The target was an insulinase family protein from a Candidatus Lokiarchaeota archaeon, possibly a single domain of it. Its site combined an exposed strand edge, a neighboring helical surface and the loop between them.

Target sequence: MPEGLLLLHFNNRSGIEILDKHPKEIASRISKKTLLQVYNMHQYSRQEGTAWLNLESINFISYYSGPSSNYFVVLILNILEDPEDFEKEIEVIAQKVLNNLDSGQENGYLPIAALRELELA

Starting minibinder, 93 residues: GKRRISFQGMTDEEFFFKMLAFQVVRYIAEKNGFSEEEAEKLEKEMLEKLKKIKGENMSEDILKLAKKFLKKYGAENEELIKRIESYLEIYNQ

The predicted pose of the binder on its target:
Amino acid sequence: MPEGLLLLHFNNRSGIEILDKHPKEIASRISKKTLLQVYNMHQYSRQEGTAWLNLESINFISYYSGPSSNYFVVLILNILEDPEDFEKEIEVIAQKVLNNLDSGQENGYLPIAALRELELA
Amino acid sequence: GKRRISFQGMTDEEFFFKMLAFQVVRYIAEKNGFSEEEAEKLEKEMLEKLKKIKGENMSEDILKLAKKFLKKYGAENEELIKRIESYLEIYNQ
């Protein structure tokens, strides 16, 4: 079972930031160094799409909204999970999260529909 | 059409150096019209030099190397250097 879900945004002034997370405690496990790596791997293509990073200390799959908006929907996986198995799920989850951006500031950026998709993954 | 990219089988530091070299060389290649082959060769050269950087002045030496590569190819870019400075600050936390 995936360990958590993050919504990240890149801002040229402040860099990579967490806009929302689930569960709330997942942030204590995620360093700014890890967030930078999410940003960097998507700069390899500089376009909308899915990327995953399976290194010794981190395992995740991320959907990037593209350089015009710079949003990242990141699924944090346990060390035994294969990111490739979540490729379709992250796309569905990301669409639900990204379609919720306009209301996210008041109501949270991770809508219940996206979290339910995570539970079914 | 969405892109699929994966990275595995390396340390966090190796990945960071790979991405740093990629970003500098990508800018050089775009400014100078390098082929993919020329850009790959330059990326490998920069990565090899990055791997030799060690010690307390690591961040400073990385910035000097990035500036040296950019200057060598007439591609000096203050915005890119500021971005790299920000990356190094985060990476060393």
């Amino acid at each position: 079972m995936p360990e958590g879900l993050l919504l990240l945004h890149f801002n040229n002034r402040s860099g990579i930031e967490i806009l929302d997370k689930h569960p709330k405690e997942i942030a204590s496990r995620i360093s700014k160094k890890t967030l930078l790596q999410v940003y960097n791997m998507h700069q390899y293509s500089r376009q909308e799409g899915t990327a995953w990073l399976n290194l010794e200390s981190i395992n995740f799959i991320s959907y990037y909204s593209g350089p015009s908006s710079n949003y990242f929907v990141v699924l944090i996986l346990n060390i035994l999970e294969d990111p490739e198995d979540f490729e379709k799920e992250i796309e569905v989850i990301a669409q639900k999260v990204l379609n919720n951006l306009d209301s996210g500031q008041e109501n949270g950026y991770l809508p219940i529909a996206a979290l339910r998709e995570l539970e079914l993954a | 059409g969405k892109r699929r990219i994966s990275f595995q089988g390396m340390t966090d530091e190796e990945f960071f150096f790979k991405m740093l070299a990629f970003q500098v060389v990508r800018y050089i290649a775009e400014k100078n019209g390098f082929s993919e082959e020329e850009a790959e060769k330059l990326e490998k050269e920069m990565l090899e030099k990055l791997k030799k950087i060690k010690g307390e002045n690591m961040s400073e030496d990385i910035l000097k190397l990035a500036k040296k590569f950019l200057k060598k190819y007439g591609a000096e870019n203050e915005e890119l250097i500021k971005r790299i400075e920000s990356y190094l600050e985060i990476y060393n936390q």

The binder's first strand paired with the backbone of target T50, W52 and N54. Its first helix lay across target M41 and Y44, and its fourth helix met target K32, K33 and L36. All structures and outcomes were computed, and none was checked by experiment. Each round applied one or more swaps to the best design so far, called the reference.

Round 1 made Y91K in the binder's fourth helix, where the tyrosine rested against target K33 and hydrogen-bonded to it through the backbone. Predicted affinity fell relative to the reference, and the swap was discarded. The variant could not be placed reliably on the target. A plausible cause was repulsion between the new lysine and target K33.

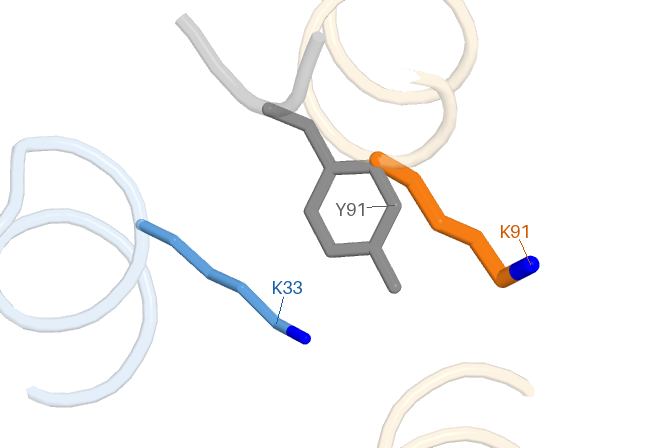
Y91K is shown beside target K33, with the old side chain gray, the new one orange and the target blue. Here and below, any dashes link polar atoms that lie close in one sampled model; only those that persist from model to model count as bonds in the text.

Round 2 combined D12S/F16Y/Y87V. In the binder's first helix, D12 hydrogen-bonded to target S57 and F16 grazed target L36, against which Y87 of the fourth helix also lay. Together the swaps appeared to disfavor binding in the model and were dropped. No dependable bound arrangement emerged. A lost hydrogen bond or poorer cover of target L36 might have mattered, but no single swap could be blamed.

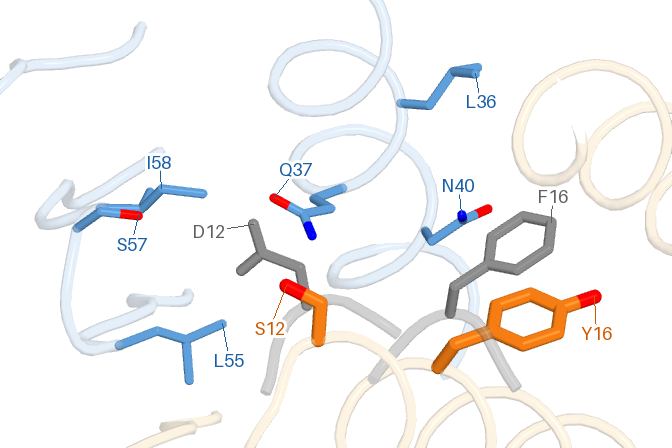
D12S and F16Y are shown with target L36, Q37, N40, L55, S57 and I58.

Round 3 made I5L/E30D/Y91Q. Binder I5, in the paired strand, touched target Y44 and S45; E30, in the first helix, formed a salt bridge with target R46; and Y91 met target K33. The computed outcome was roughly flat for binding, so the reference stood. Leucine added contact with target A51 and binder S6 gained a hydrogen bond to target W52, but the shorter aspartate lost the bridge and glutamine only brushed K33. Gains and losses may have cancelled.

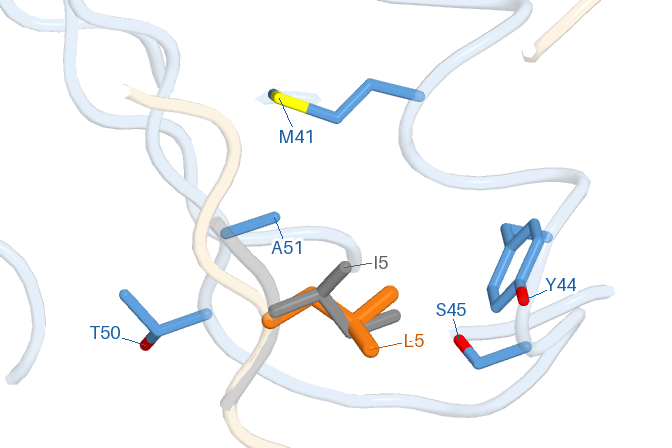
I5L is shown among target M41, Y44, S45, T50 and A51.

Round 4 made R3S in the binder's first strand, where arginine leaned on target Q47 and paired with the backbone of target T50. Predicted recognition of the target improved, and the variant became the reference. Serine kept those contacts, hydrogen-bonded to target S45 and the backbone of Q47 and E48, and extended the backbone pairing to E48. Its short hydroxyl-bearing side chain probably fitted close against the target loop in a way that arginine could not.

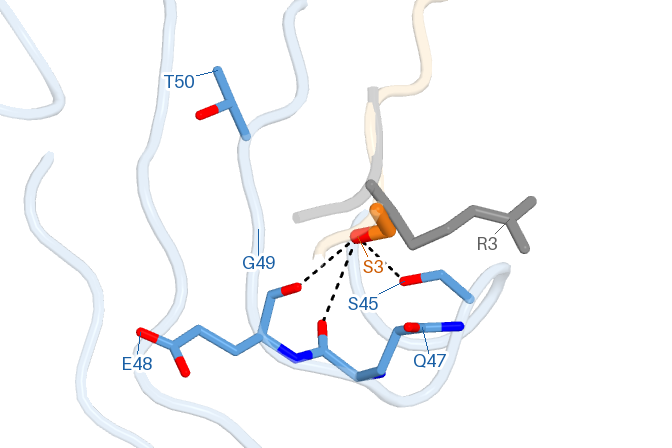
R3S is shown with target S45, Q47, E48, G49 and T50.

Round 5 made I90V in the fourth helix, where isoleucine lay against target K32, K33 and L36. Predicted affinity stayed about level, and the swap was not kept. Valine lost the K33 contact, while the backbone of binder Y91 regained a hydrogen bond to K33 that had disappeared in round 4. This patch seemed to tolerate a slightly smaller branched residue.

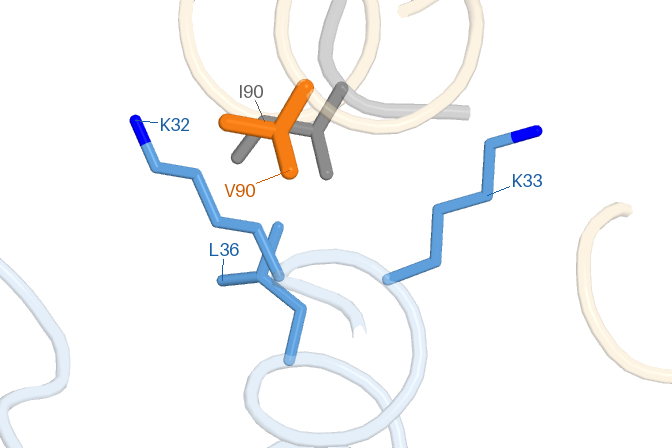
I90V is shown facing target K32, K33 and L36.

Round 6 made F7L in the paired strand, where the ring sat among target M41, Y44 and L53. Taken on its own, the swap was predicted to disfavor binding strongly, and phenylalanine stayed. The model found no convincing placement for the variant. Leucine is also hydrophobic, so the pocket probably depended on the size and flat shape of the ring.

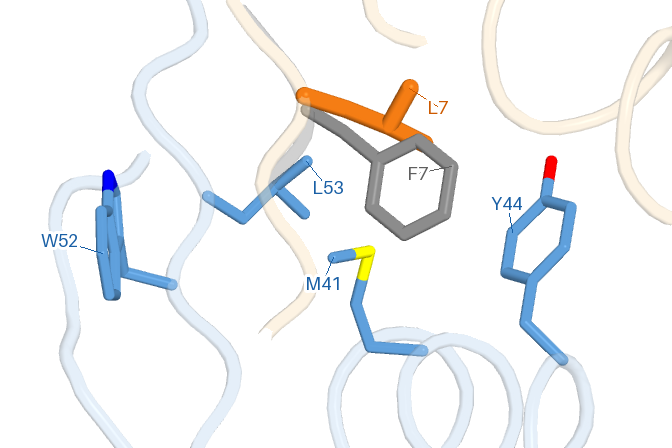
F7L is shown among target M41, Y44, W52 and L53.

Round 7 made G1R at the binder's amino terminus, which only skimmed target Q47. Against the reference, computed binding was essentially flat, and glycine was retained. Arginine likewise made only a glancing contact with Q47, suggesting that its added length and charge found no partner.

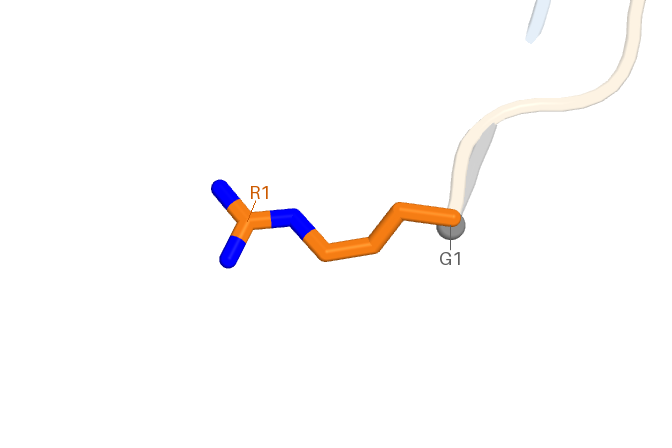
G1R is shown with no target residue close enough to be drawn.

Round 8 made F22N in the first helix, where phenylalanine rested on target Y44. Modelled recognition was better than in the reference, and the swap was carried forward. Asparagine still touched Y44, and binder K18 now settled against that ring too. The smaller residue may have made room for the lysine.

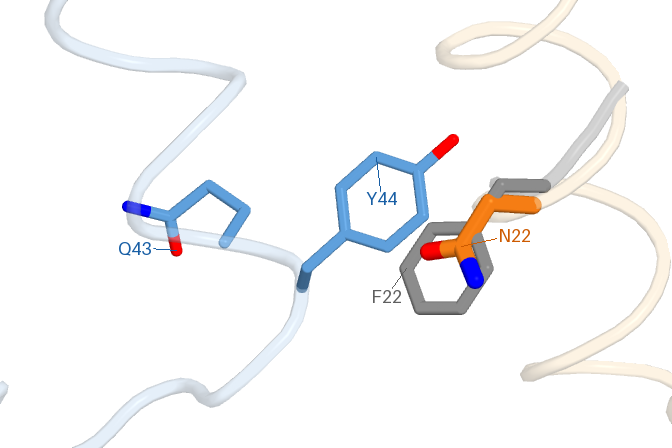
F22N is shown beside target Q43 and Y44.

Round 9 combined S6R/R26Q/E30D. Binder S6, in the strand, touched target W52. In the first helix, R26 hydrogen-bonded to the backbone of target Y44 and lay against the like-charged target R46, with which E30 formed a salt bridge. Predicted affinity fell, and the set was rejected. The new arginine kept W52 and bridged to target E84, but binder R4 lost its own bridge to E84, and binder S3 lost its bond to the target Q47 backbone. Neither Q26 nor D30 held a lasting contact. Releasing target R46 may have contributed, although the swaps were not separated.

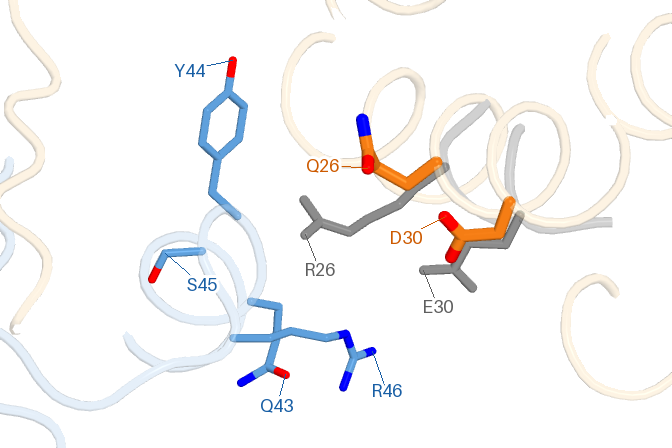
R26Q and E30D are shown with target Q43, Y44, S45 and R46.

Round 10 repeated I90V on the updated reference, whose isoleucine still met target K32, K33 and L36. By itself, the swap appeared binding-neutral in the prediction and was not adopted. Valine reached the same residues, so the extra carbon of isoleucine seemed to add little.

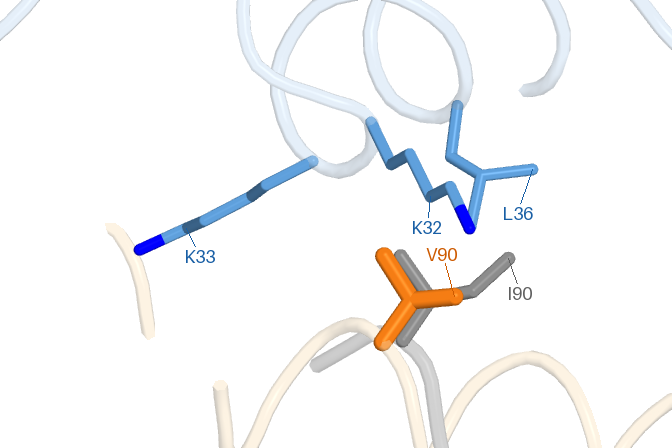
I90V is shown alongside target K32, K33 and L36.

Round 11 made S3Q, replacing the serine that hydrogen-bonded to target S45 and the backbone of Q47 and E48. The computed outcome was negative for binding, and serine remained. Glutamine preserved the strand pairing, touched S45 and hydrogen-bonded to Q47, but it lost the serine's side-chain bonds. Like arginine, it was probably too long to place a polar group so near the loop backbone.

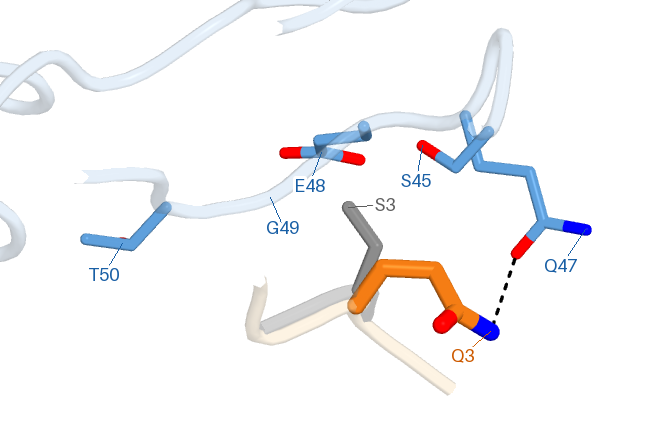
S3Q is shown with target S45, Q47, E48, G49 and T50.

Round 12 made F7Y, adding a hydroxyl to the ring lodged among target M41, Y44 and L53. Predicted recognition was far poorer than in the reference, and the swap was discarded. Tyrosine hydrogen-bonded to the M41 backbone but lost contact with Y44, while binder S3 lost its bond to the target Q47 backbone. Accommodating the hydroxyl may have displaced the ring. Together with round 6, this suggested a pocket closely matched to phenylalanine.

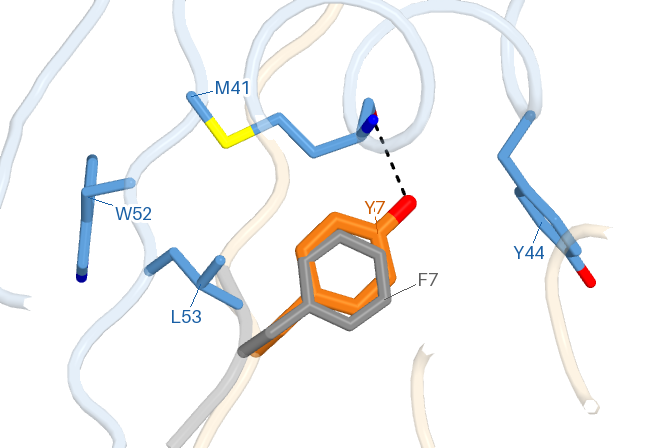
F7Y is shown among target M41, Y44, W52 and L53.

Round 13 made Y91Q, at a tyrosine that by then only grazed target K33. Predicted affinity rose, and the variant became the reference. Glutamine also scarcely reached K33, and binder D12 gained a hydrogen bond to target Q37. The local contacts did not explain the gain, although a neutral polar residue would avoid the repulsion suspected for lysine. The same swap had been part of a level result in round 3, with different companions and an earlier reference.

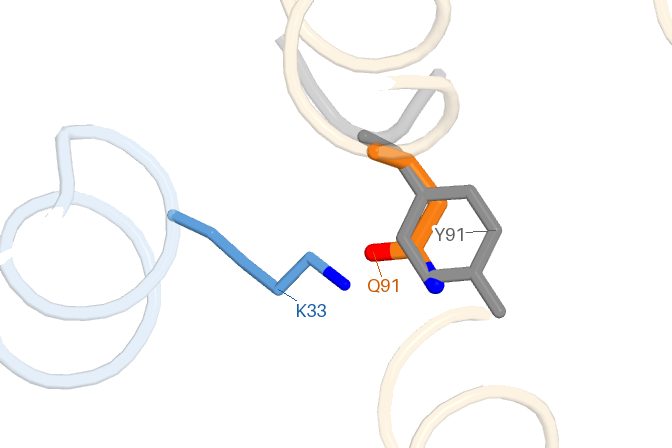
Y91Q is shown beside target K33.

Round 14 combined Q8E/R26H/Y87F. Binder Q8, in a loop, lightly touched target W52 and N54; R26 bonded to the target Y44 backbone while lying against target R46; and Y87 rested on target L36. As a group, the swaps were predicted to favor binding, and all were kept. Histidine hydrogen-bonded to R46, as did binder N22, although binder E30 lost its salt bridge. F87 reached target Y39 as well as L36, E8 remained peripheral, and binder I5 gained contact with target A51. Replacing a positive charge beside R46 with a largely neutral hydrogen-bonding partner was a plausible benefit, as was broader packing by F87, but neither was isolated.

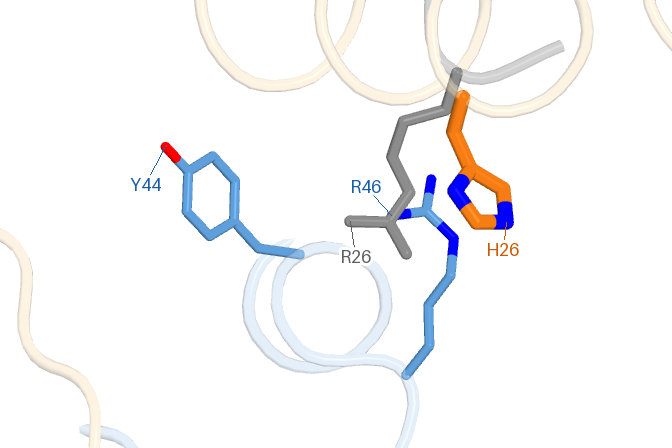
R26H is shown with target Y44 and R46.

Round 15 made S86Y in the fourth helix, where serine had no persistent contact with the target. Computed against the reference, the result was negative for binding, so serine stayed. Tyrosine lay against target G15 and L36 and hydrogen-bonded to the backbone of target I16. These added contacts did not account for the loss, though fitting in the bulky ring may have carried a cost.

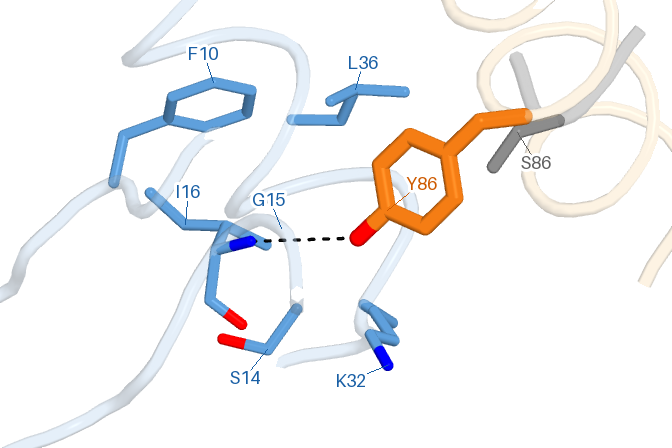
S86Y is shown with target F10, S14, G15, I16, K32 and L36.

Round 16 combined I5L/D12S/I90F. Binder I5 paired with the target strand and touched A51, D12 by then formed a salt bridge with target K33, and I90 met target K32, K33 and L36. Modelled recognition was poorer, and the reference stood. Leucine added contacts with target Y44 and S45, and binder F87 reached target N40. However, S12 offered K33 only a hydrogen bond, and F90 no longer packed against it. A looser hold on K33 may have outweighed the extra packing, though the individual effects remained unknown.

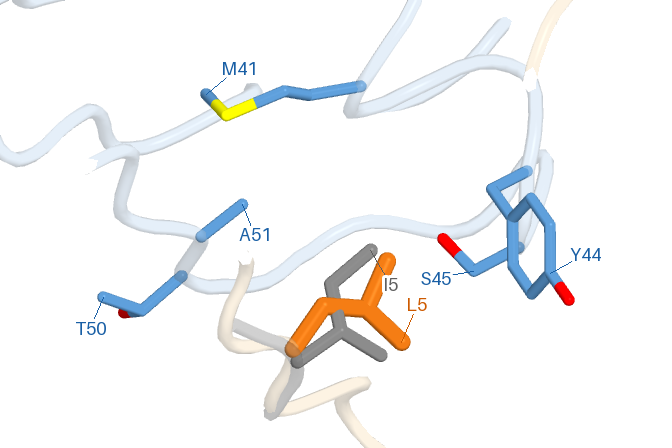
I5L is shown with target M41, Y44, S45, T50 and A51.

The best design was therefore the reference from round 14, carrying R3S/Q8E/F22N/R26H/Y87F/Y91Q. Its interface was modelled with confidence, and its predicted binding was far better than that of the start.

Final sequence: GKSRISFEGMTDEEFFFKMLANQVVHYIAEKNGFSEEEAEKLEKEMLEKLKKIKGENMSEDILKLAKKFLKKYGAENEELIKRIESFLEIQNQ

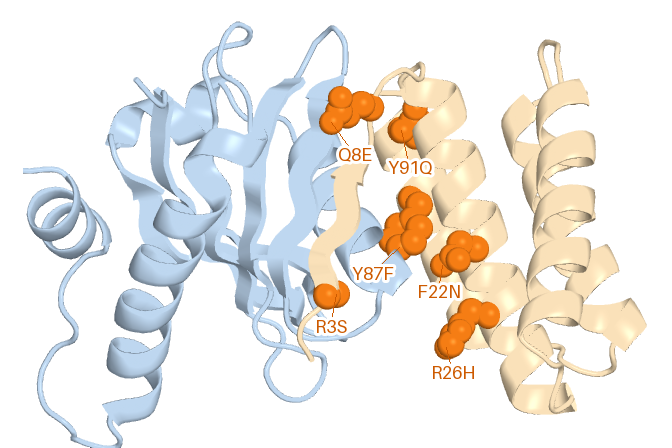
The whole final complex is shown with the target pale blue, the binder pale orange and the side chains that differ from the start as orange spheres.

Overall, the predictions favored a binder strand paired along the target backbone from E48 to N54. The clearest preferences were a small hydroxyl side chain at binder position 3, bonding into the target loop, and phenylalanine at position 7, seated among target M41, Y44 and L53. Binder R4 bridged to target E84 and E87, while binder F15, M19 and Q23 covered the target helix, although these positions were never varied.

Around that core, the predictions preferred asparagine to phenylalanine at binder position 22 and neutral glutamine at 91, and they accepted isoleucine or valine at 90. Histidine at 26 facing target R46, phenylalanine at 87 over target L36 and Y39, and aspartate at 12 were supported only by combined swaps. The predictions argued most strongly against leucine or tyrosine at 7, and also against long side chains at 3, lysine at 91 and tyrosine at 86.